Scientist: The target is a Streptomyces protein containing a type IV restriction endonuclease Mrr domain, and our sequence may cover just one domain. The site in question combines helices, strands and loops, and the binder is an antibody Fv.

Target sequence: MVDRVSEDALRQIRELADLAAATLKSHGFSLAADEFGGFIVEIDAGDDEAGGVYIKWKSPTAVSSKVTELIRSQELKSPFLAQAAQYSSSMQKALANSLKLSGFLVDLEDDMRPFGVRVISQE

Starting Fv: VH: EVQLVQSGAEVKKPGASVKVSCKASGYTFTGGFNHWVRQAPGQGLEWIGGIDLEQMPTFYRRKFQGRVTMTADTSTSTVYMELSSLRSEDTAVYYCARVLFKFAPADYWGQGTLVTVSS VL: DVQVTQSPSSLSASVGDRVTITCRSSESIEDEYTEFEVSWYLHKPGKAPQLLIYENKILVSGVPDRFSGSGSGTDFTLTISSLQPEDFATYYCQQDKGSPWTFGQGTKVEIK

Structure prediction before any mutation:
């Protein structure tokens, strides 16, 4: 179990998340909702190296469920699987690049969180 | 057919190390993520960490940081987990779980490897 | 780290009963940005865990439709509408949104 950051630190983390989300919306992205794809903002209130703000892309449910069905049916050579992987990677990079363009320091190779963009600060 | 086959059971003394292997067959080893999860007797499932099979970064749960190393050999489609400085509470069944595509649920699990740490 | 807590730790029920297991995330998400997603697993001794539900409510193909998932935010539920003898197992919720992956402590379902 990891201790939680102070109330002041949590407020700063939330403010960073708000700024990042507003920035992504101004770049034409939407928050993920229900079956729709979009970005997700995660706040980890732990006071360890994994704490902070994370952004990731959520594929539409139609994409993720088709990927899952193809894997379960062992149709592993389906071109759709490669396309879905490339799509997800491209969208993640687009989120990161949009944040970088707007002055955020981000980390795409966070050892503590696979599949996410860690937002470190805004400069 | 995709299968994950793990190495056999091991008995170790406290302070030793163990290296468990997990070989995949039936698919191309070109991406995805391999998770390691353990279950101690009478306990629930506990995530240990994982390795991204595309660019090989590793991700370890903090309680195991410094004691665990995960590696992969793409030529043999095999991943490895090595846990050092073993203690009796490390006695568990160790599972590999493979997500063939990083954005899908874990779809394949190995049969498990019992590691017993006793004096 | 995000932790999940299951309730109850164990239960006994008869064939045909409706069973409900709950899972609560430690990250109190009053923030509209964060959507936690849980997966539900069935685990029997000597077997690998078996995925039943992912993305809160999407049933894995081939899993009987007596299983269903619901919930959002920090509270999630697995329901077995009519318990069958083969449903005797330990059930785990697992959050997979962030790192580390965390599992609930498990709910052992015993058939009378």
């Amino acid at each position: 179990m990891v201790d939680r950051v102070s109330e002041d630190a949590l407020r700063q983390i939330r403010e960073l998340a708000d700024l990042a989300a507003a920035t992504l919306k101004s770049h034409g992205f939407s928050l993920a909702a229900d079956e729709f794809g979009g970005f997700i903002v995660e706040i980890d209130a732990g006071d360890d190296e994994a704490g902070g703000v994370y952004i990731k892309w959520k594929s539409p449910t139609a994409v993720s469920s088709k990927v899952t069905e193809l894997i379960r049916s062992q149709e592993l050579k389906s071109p759709f699987l490669a396309q879905a992987a490339q799509y997800s990677s491209s969208m993640q990079k687009a989120l990161a690049n949009s944040l970088k363009l707007s002055g955020f320091l981000v980390d795409l190779e966070d050892d503590m969180r696979p599949f996410g963009v860690r937002v470190i600060s805004q400069e | 057919e995709v299968q994950l086959v793990q190495s056999g059971a091991e008995v170790k003394k406290p302070g030793a190390s163990v290296k468990v292997s997990c070989k995949a067959s039936g698919y191309t080893f070109t991406g995805g993520f391999n998770h390691w999860v353990r279950q101690a007797p009478g306990q629930g499932l506990e995530w240990i960490g994982g390795i991204d099979l595309e660019q090989m970064p590793t991700f370890y749960r903090r309680k195991f940081q410094g004691r665990v190393t995960m590696t992969a050999d793409t030529s043999t489609s095999t991943v490895y987990m090595e846990l050092s400085s073993l203690r009796s509470e490390d006695t568990a069944v160790y599972y590999c779980a493979r997500v063939l595509f990083k954005f899908a649920p874990a779809d394949y699990w190995g049969q498990g490897t019992l590691v017993t740490v006793s004096s | 780290d995000v932790q999940v807590t299951q309730s109850p730790s164990s239960l006994s029920a008869s064939v045909g009963d409706r069973v409900t297991i709950t899972c609560r995330s430690s990250e109190s998400i009053e923030d509209e940005y964060t959507e936690f997603e849980v997966s539900w697993y069935l685990h029997k001794p000597g077997k690998a865990p078996q995925l039943l539900i992912y993305e809160n409510k999407i049933l894995v193909s081939g899993v009987p439709d007596r299983f269903s998932g619901s919930g959002s935010g920090t509270d999630f539920t697995l329901t077995i509408s009519s318990l069958q003898p083969e449903d005797f197992a330990t059930y785990y919720c697992q959050q997979d949104k962030g790192s580390p992956w965390t599992f609930g402590q498990g709910t052992k379902v015993e058939i009378k």

Colleague: Structures and binding changes alike come from a model's assessment of each variant's interface, not from measurement. Numbering runs sequentially along each chain, without an antibody scheme.

Scientist: What does VL p.Tyr33Gly, in CDR-L1, do?

Colleague: The starting Fv has no reliable placement on the target, so the tyrosine's partners are unknown. Predicted binding is weaker without the ring. The placement stays uncertain, and the start remains the baseline.

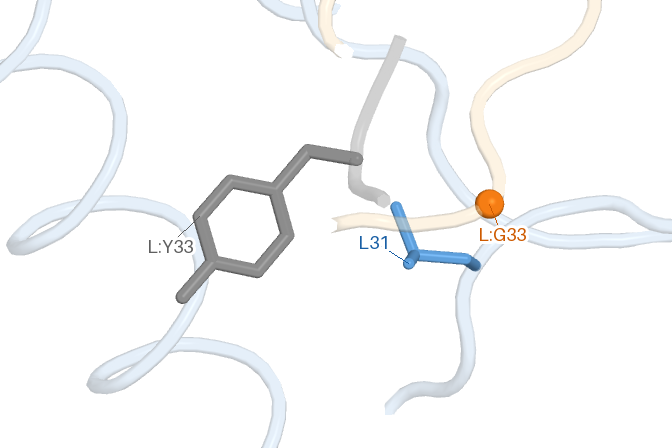
VL p.Tyr33Gly near target Leu31, with the old binder laid onto the new pose, the old side chain gray, the new residue orange and the target blue. Only one of the repeated predictions is pictured each time, with dashes for its possible hydrogen bonds; the text goes by what most predictions agree on, which may be fewer bonds.

Scientist: And VH p.Thr58Glu + VH p.Tyr108Ile + VL p.Ser99Leu?

Colleague: These sit in CDR-H2, CDR-H3 and CDR-L3, with no established partners. The variant is disfavored by the calculation, and there is no dependable pose to explain why.

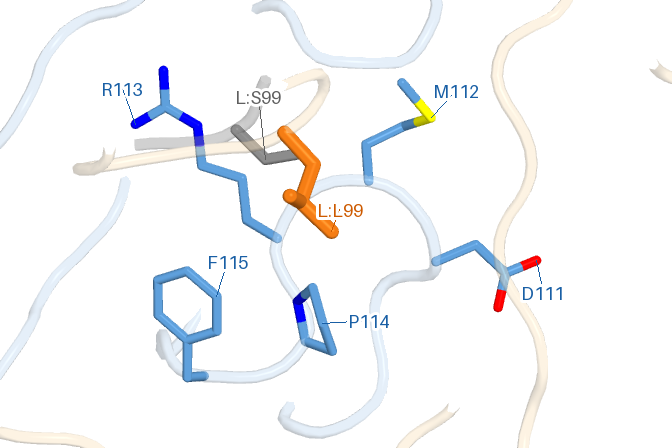
VL p.Ser99Leu with target residues Asp111 through Phe115.

Scientist: What about VL p.Ser99Trp alone?

Colleague: Exchanging that small CDR-L3 serine for a bulky aromatic leaves predicted binding about the same. Neither residue has trustworthy contacts, and the baseline stands.

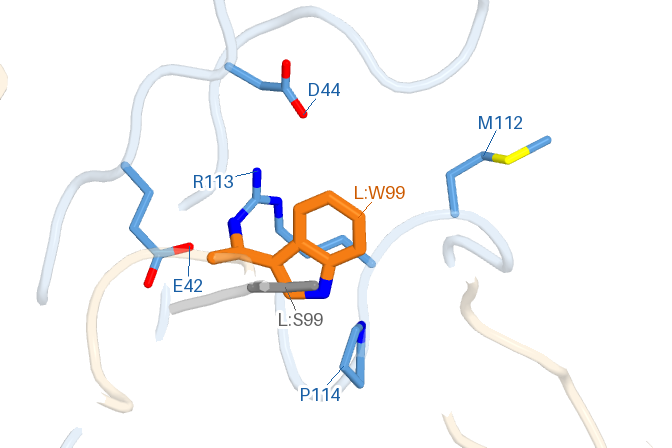
VL p.Ser99Trp, overlaid near target Glu42, Asp44 and Arg113.

Scientist: And tryptophan in CDR-L2, with VL p.Ser61Trp?

Colleague: This serine's partners are also unknown. The variant is predicted to bind more weakly, for reasons its uncertain placement cannot reveal. Serine stays.

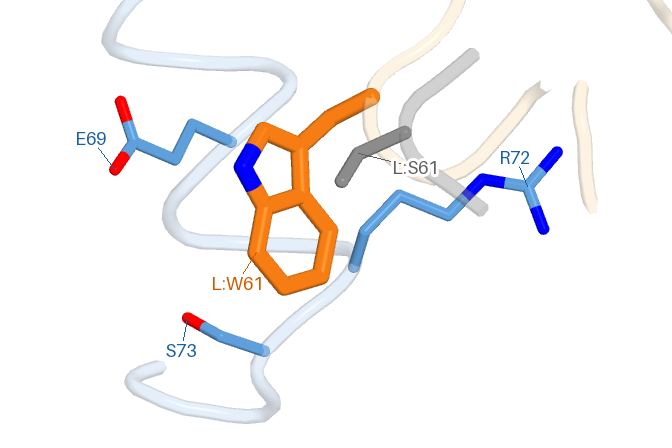
VL p.Ser61Trp with target Glu69, Arg72 and Ser73.

Scientist: How does VH p.Phe33Ile + VL p.Asp31Ser + VL p.Ser99Phe fare?

Colleague: It removes a ring from CDR-H1 and a charge from CDR-L1, and adds a ring to CDR-L3. Predicted binding is essentially unchanged, with the pose unresolved before and after. None is kept.

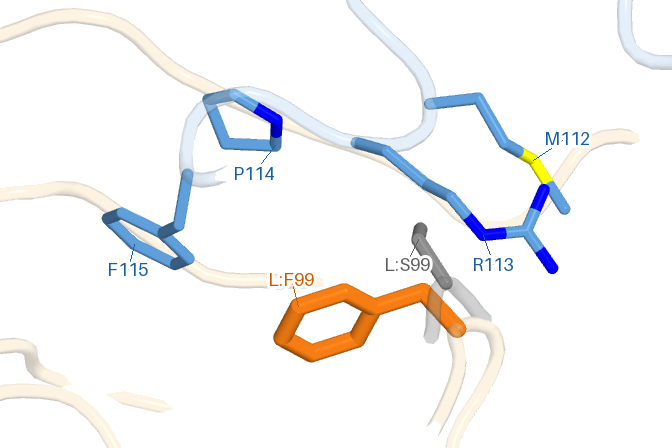
VL p.Ser99Phe with target residues Met112 through Phe115.

Scientist: What happens with VH p.Leu100Asn + VH p.Pro105Thr + VH p.Tyr108Arg?

Colleague: Three CDR-H3 residues with undetermined contacts become more polar. This is expected to be a weaker binder and is dropped, with no credible pose to assign a cause.

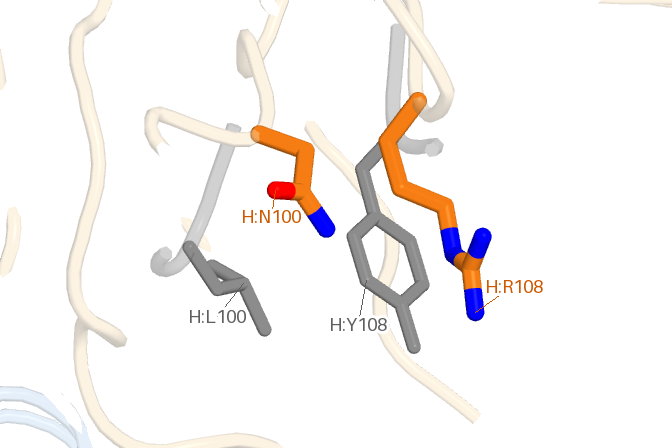
VH p.Leu100Asn + VH p.Tyr108Arg in overlay, with no target residue close enough to draw.

Scientist: And VH p.Pro105Gln + VL p.Thr34Arg + VL p.Gly98Tyr?

Colleague: Larger side chains enter CDR-H3, CDR-L1 and CDR-L3, giving a predicted loss. Contacts are unreliable for both designs, and the start is still the baseline.

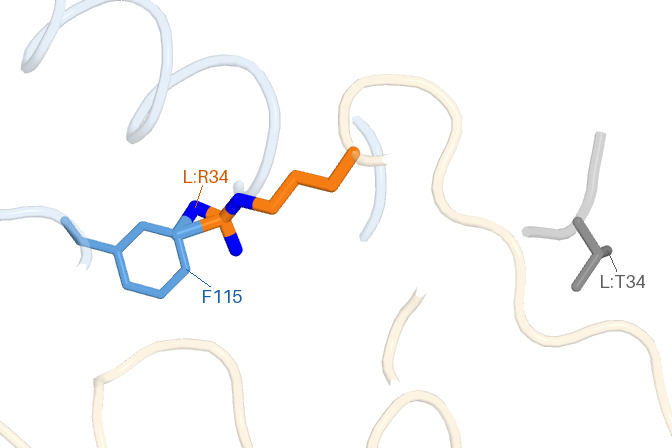
VL p.Thr34Arg, overlaid near target Phe115.

Scientist: What about VH p.Phe29Leu + VH p.Lys102Asn + VL p.Lys97His?

Colleague: The old residues, in CDR-H1, CDR-H3 and CDR-L3, have no assignable partners. Predicted binding is far stronger, and this becomes the baseline, now with a defined pose. VH Asn102 grazes target Lys56, Trp57, Ser88 and Phe115, VL His97 brushes target Glu42 and Lys56, and VH Leu29 makes no consistent contact. Removing two lysines may relieve repulsion near target Lys56, but no substitution can be credited alone.

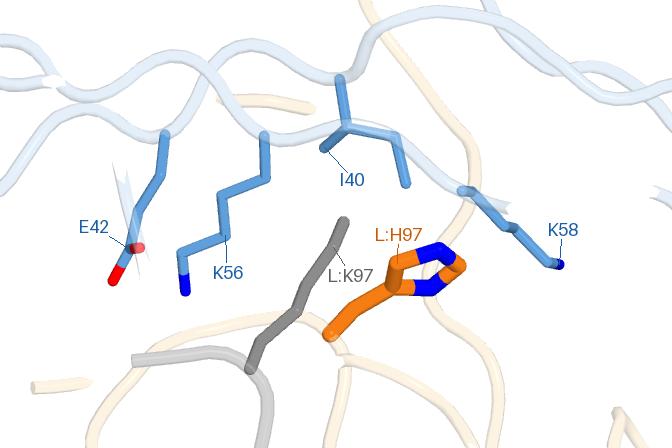
VL p.Lys97His with target Ile40, Glu42, Lys56 and Lys58.

Scientist: What does VL p.Ile29Pro do?

Colleague: This CDR-L1 isoleucine rests against target Ile43. The variant is predicted to bind more tightly and is carried forward. Proline has no steady target contact, and VL Glu27 loses its salt bridge to target Arg4. However, VH Glu54 gains a hydrogen bond to target Ser89, while VH Phe101 and Pro105 meet target Val63 and Ser64, respectively. The benefit seems indirect, perhaps from a stiffer loop adjusting the fit.

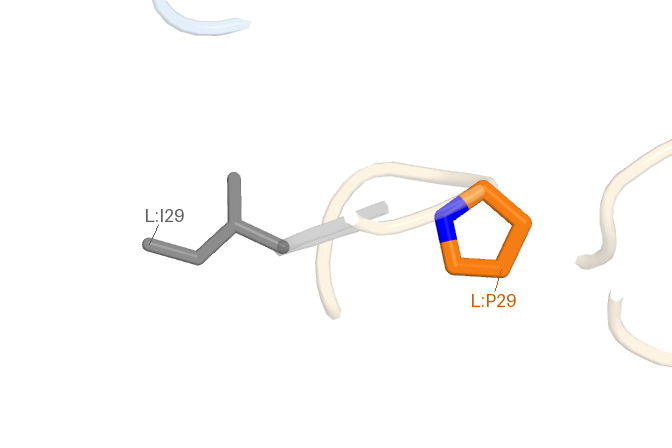
VL p.Ile29Pro in overlay, with no target residue within drawing range.

Scientist: And VL p.Asp31Ser by itself?

Colleague: The aspartate only skims target Val41. The substitution brings a predicted gain and joins the baseline. Serine hydrogen-bonds to the backbone of target Val41 and lies against Glu42 and Ile43. VL Tyr33 gains a backbone-to-backbone hydrogen bond with that valine, and VL Glu30 a salt bridge to target Arg4. A small neutral residue probably approaches this glutamate-bearing strand more easily. It showed no net benefit earlier, but with other substitutions and on another baseline.

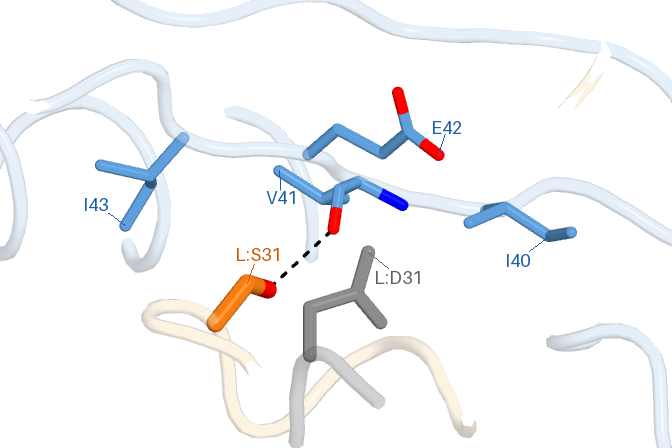
VL p.Asp31Ser with target residues Ile40 through Ile43.

Scientist: How about VH p.Ala104Asp + VH p.Pro105Tyr + VL p.Gly98Leu?

Colleague: The alanine lightly touches target Ser64, the proline sits against it, and the glycine grazes target Lys56 and Phe115. The variant is strongly disfavored by the calculation and dropped. The aspartate forms a salt bridge with target Lys56, the tyrosine hydrogen-bonds to target Thr68, and the leucine meets target Glu42, Asp44 and Arg113. Yet target Phe115 loses its packing with VH Phe59 and its hydrogen bond with VH Asn102. The added bulk may displace more useful contacts.

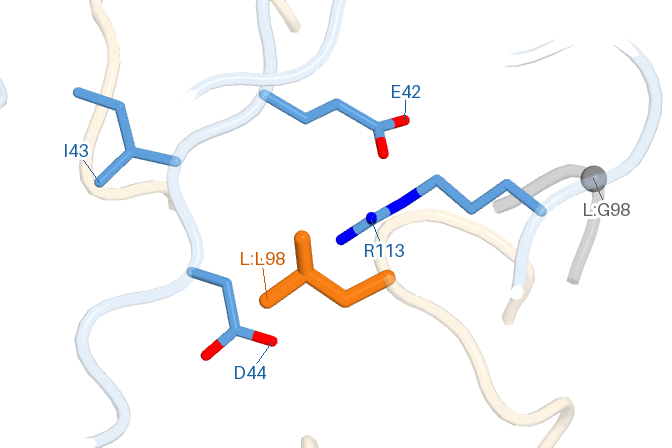
VL p.Gly98Leu, overlaid near target Glu42, Ile43, Asp44 and Arg113.

Scientist: What comes of VL p.Thr34Glu?

Colleague: The threonine lies against target Ile40 and Glu42. Predicted binding is much weaker, so it stays. Glutamate contacts target Val41 through Ile43 and hydrogen-bonds to the latter's backbone, but its charge is probably unwelcome beside target Glu42. Arginine here was also part of a disfavored variant, so length may matter too.

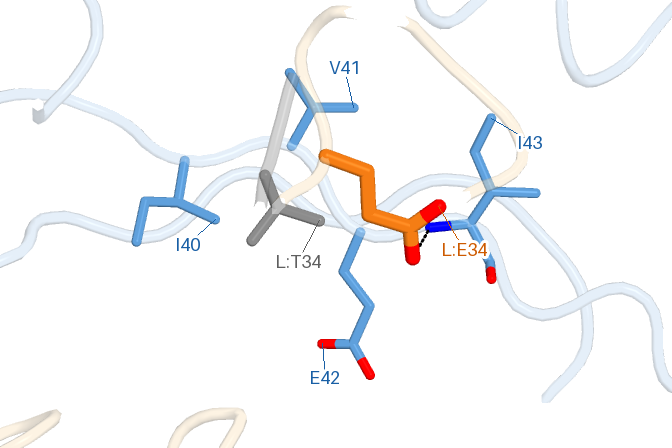
VL p.Thr34Glu with target residues Ile40 through Ile43.

Scientist: And VH p.Phe33Thr?

Colleague: The ring packs against target Phe115. There is a large predicted loss, and the baseline holds. Threonine scarcely reaches that partner, and VL His97 loses its hydrogen bond and packing with target Glu42. A small polar residue seems to support this hydrophobic contact poorly.

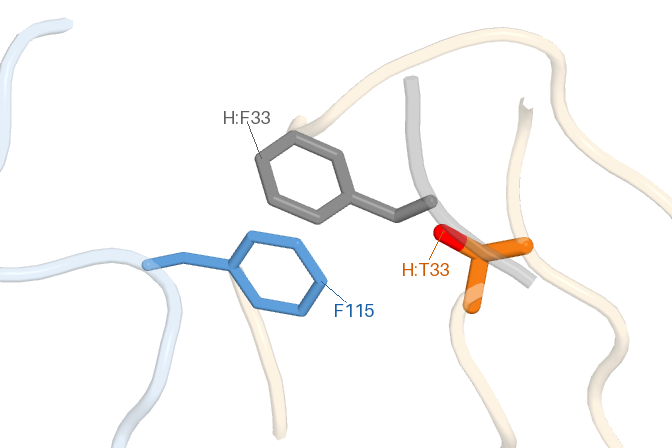
VH p.Phe33Thr with target Phe115.

Scientist: What about VH p.Phe103Asp?

Colleague: This CDR-H3 ring lies across target Ile40, Lys56, Trp57 and Lys58. The variant is expected to be a far weaker binder and is set aside. Aspartate hydrogen-bonds to target Ser59 instead, while VH Phe101 loses contact with target Ser59 and Val63. Despite its lysines, the patch appears to prefer a broad nonpolar partner, which their long hydrocarbon stems can accommodate.

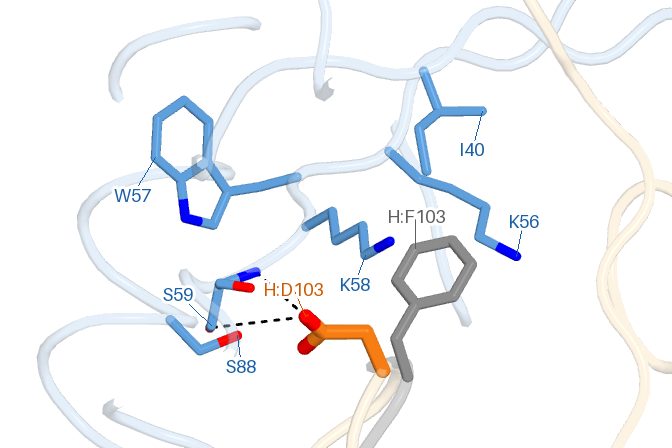
VH p.Phe103Asp with target Ile40, Lys56, Trp57, Lys58 and Ser59.

Scientist: How does VH p.Tyr27Arg + VH p.Phe59Val + VH p.Phe101Tyr compare?

Colleague: VH Tyr27, in CDR-H1, contacts target Leu76 and Lys77. VH Phe59, in CDR-H2, covers target Pro114 and Phe115, and VH Phe101 nestles among target Ser59, Val63, Val67, Ala84 and Ser88. The variant is predicted to bind much more weakly and is discarded. Arginine only brushes target Gln74 and Leu76, valine retains just Pro114, and the new tyrosine meets Val67 and Ala85. Poorer packing is plausible, though each substitution's share is unknown.

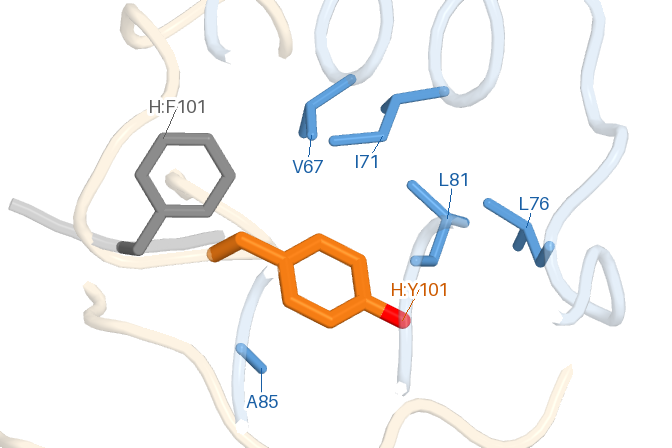
VH p.Phe101Tyr, overlaid near target Val67, Ile71, Leu81 and Ala85.

Scientist: And VH p.Asp52Met?

Colleague: This CDR-H2 aspartate makes glancing contact with target Phe115. The calculation strongly disfavors the change, so aspartate remains. Methionine presses against target Pro114 and Phe115, but VH Asn102 loses its hydrogen bond there, and VH Phe101 leaves target Ser59 and Val63. The longer side chain may push CDR-H3 out of position.

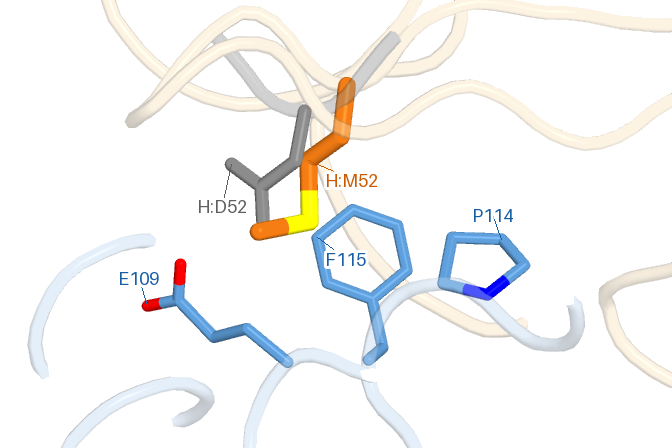
VH p.Asp52Met with target Glu109, Pro114 and Phe115.

Scientist: What happens with VH p.Phe33Val + VH p.Asp107Leu + VL p.Glu30Leu?

Colleague: The phenylalanine contacts target Phe115, and the CDR-H3 aspartate forms a salt bridge with target Arg72. The CDR-L1 glutamate pairs with target Arg4 and Arg14 and touches Ile43 and Ala45. The variant is favored by the calculation and becomes the baseline. VH Val33 keeps the packing that similarly sized threonine loses, and VH Leu107 settles against target Thr68 and Ile71. VL Leu30 retains target Ile43 and Ala45, its backbone hydrogen-bonding to target Arg14. VL Glu55 also gains a salt bridge to target Lys58. Together these may outweigh the lost salt bridges, though their effects cannot be separated.

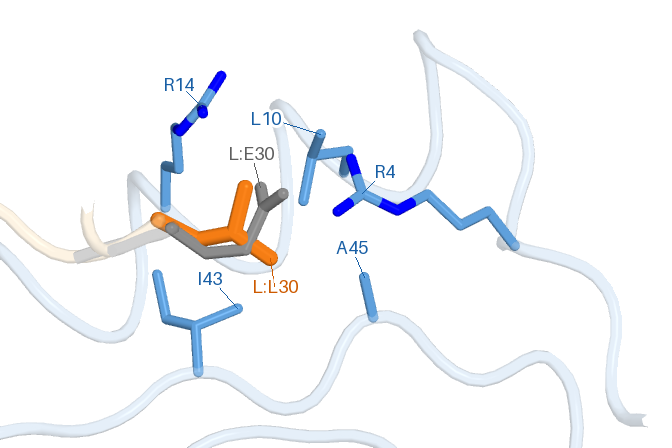
VL p.Glu30Leu with target Arg4, Arg14, Ile43 and Ala45.

Scientist: Which design is best overall?

Colleague: That baseline, which has a confidently modelled interface and far stronger predicted binding than the start. It carries VH p.Phe29Leu + p.Phe33Val + p.Lys102Asn + p.Asp107Leu and VL p.Ile29Pro + p.Glu30Leu + p.Asp31Ser + p.Lys97His.

Final Fv: VH: EVQLVQSGAEVKKPGASVKVSCKASGYTLTGGVNHWVRQAPGQGLEWIGGIDLEQMPTFYRRKFQGRVTMTADTSTSTVYMELSSLRSEDTAVYYCARVLFNFAPALYWGQGTLVTVSS VL: DVQVTQSPSSLSASVGDRVTITCRSSESPLSEYTEFEVSWYLHKPGKAPQLLIYENKILVSGVPDRFSGSGSGTDFTLTISSLQPEDFATYYCQQDHGSPWTFGQGTKVEIK

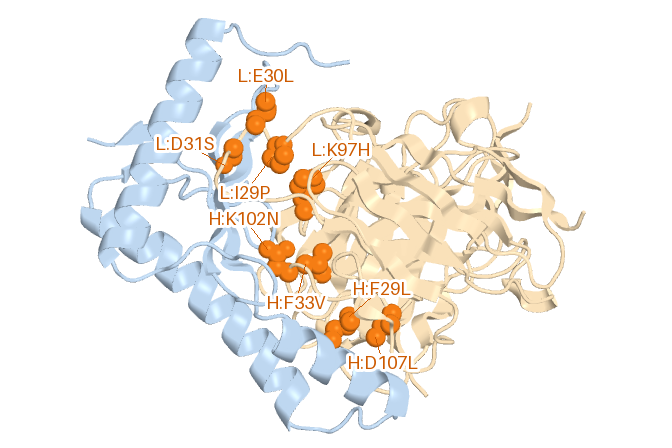
The whole final complex, with the target pale blue, the binder pale orange and side chains that differ from the start as orange spheres.

Scientist: So what does this target want from a binder?

Colleague: The predictions favor a largely hydrophobic CDR-H3, with VH Phe103 across target Ile40 and Lys56 through Lys58, and VH Leu100, Phe101 and Leu107 along the helix bearing target Val67 and Ile71. Target Phe115 suits a nonpolar side chain at VH position 33 and a neutral hydrogen-bonding partner for its backbone, VH Asn102.

In VL, they favor Pro29 and small, uncharged Ser31 and Thr34, with Tyr33 pairing along the target strand at Val41. VL His97 hydrogen-bonds to target Glu42, and acidic VL Glu37 and Glu55 complement target Lys58.

They argue against acids at VL positions 31 and 34 or VH position 103, threonine at VH position 33 and methionine at VH position 52. Less certainly, they disfavor lysines at VH position 102 and VL position 97. New contacts that dislodge CDR-H3 packing tend to accompany weaker predicted binding.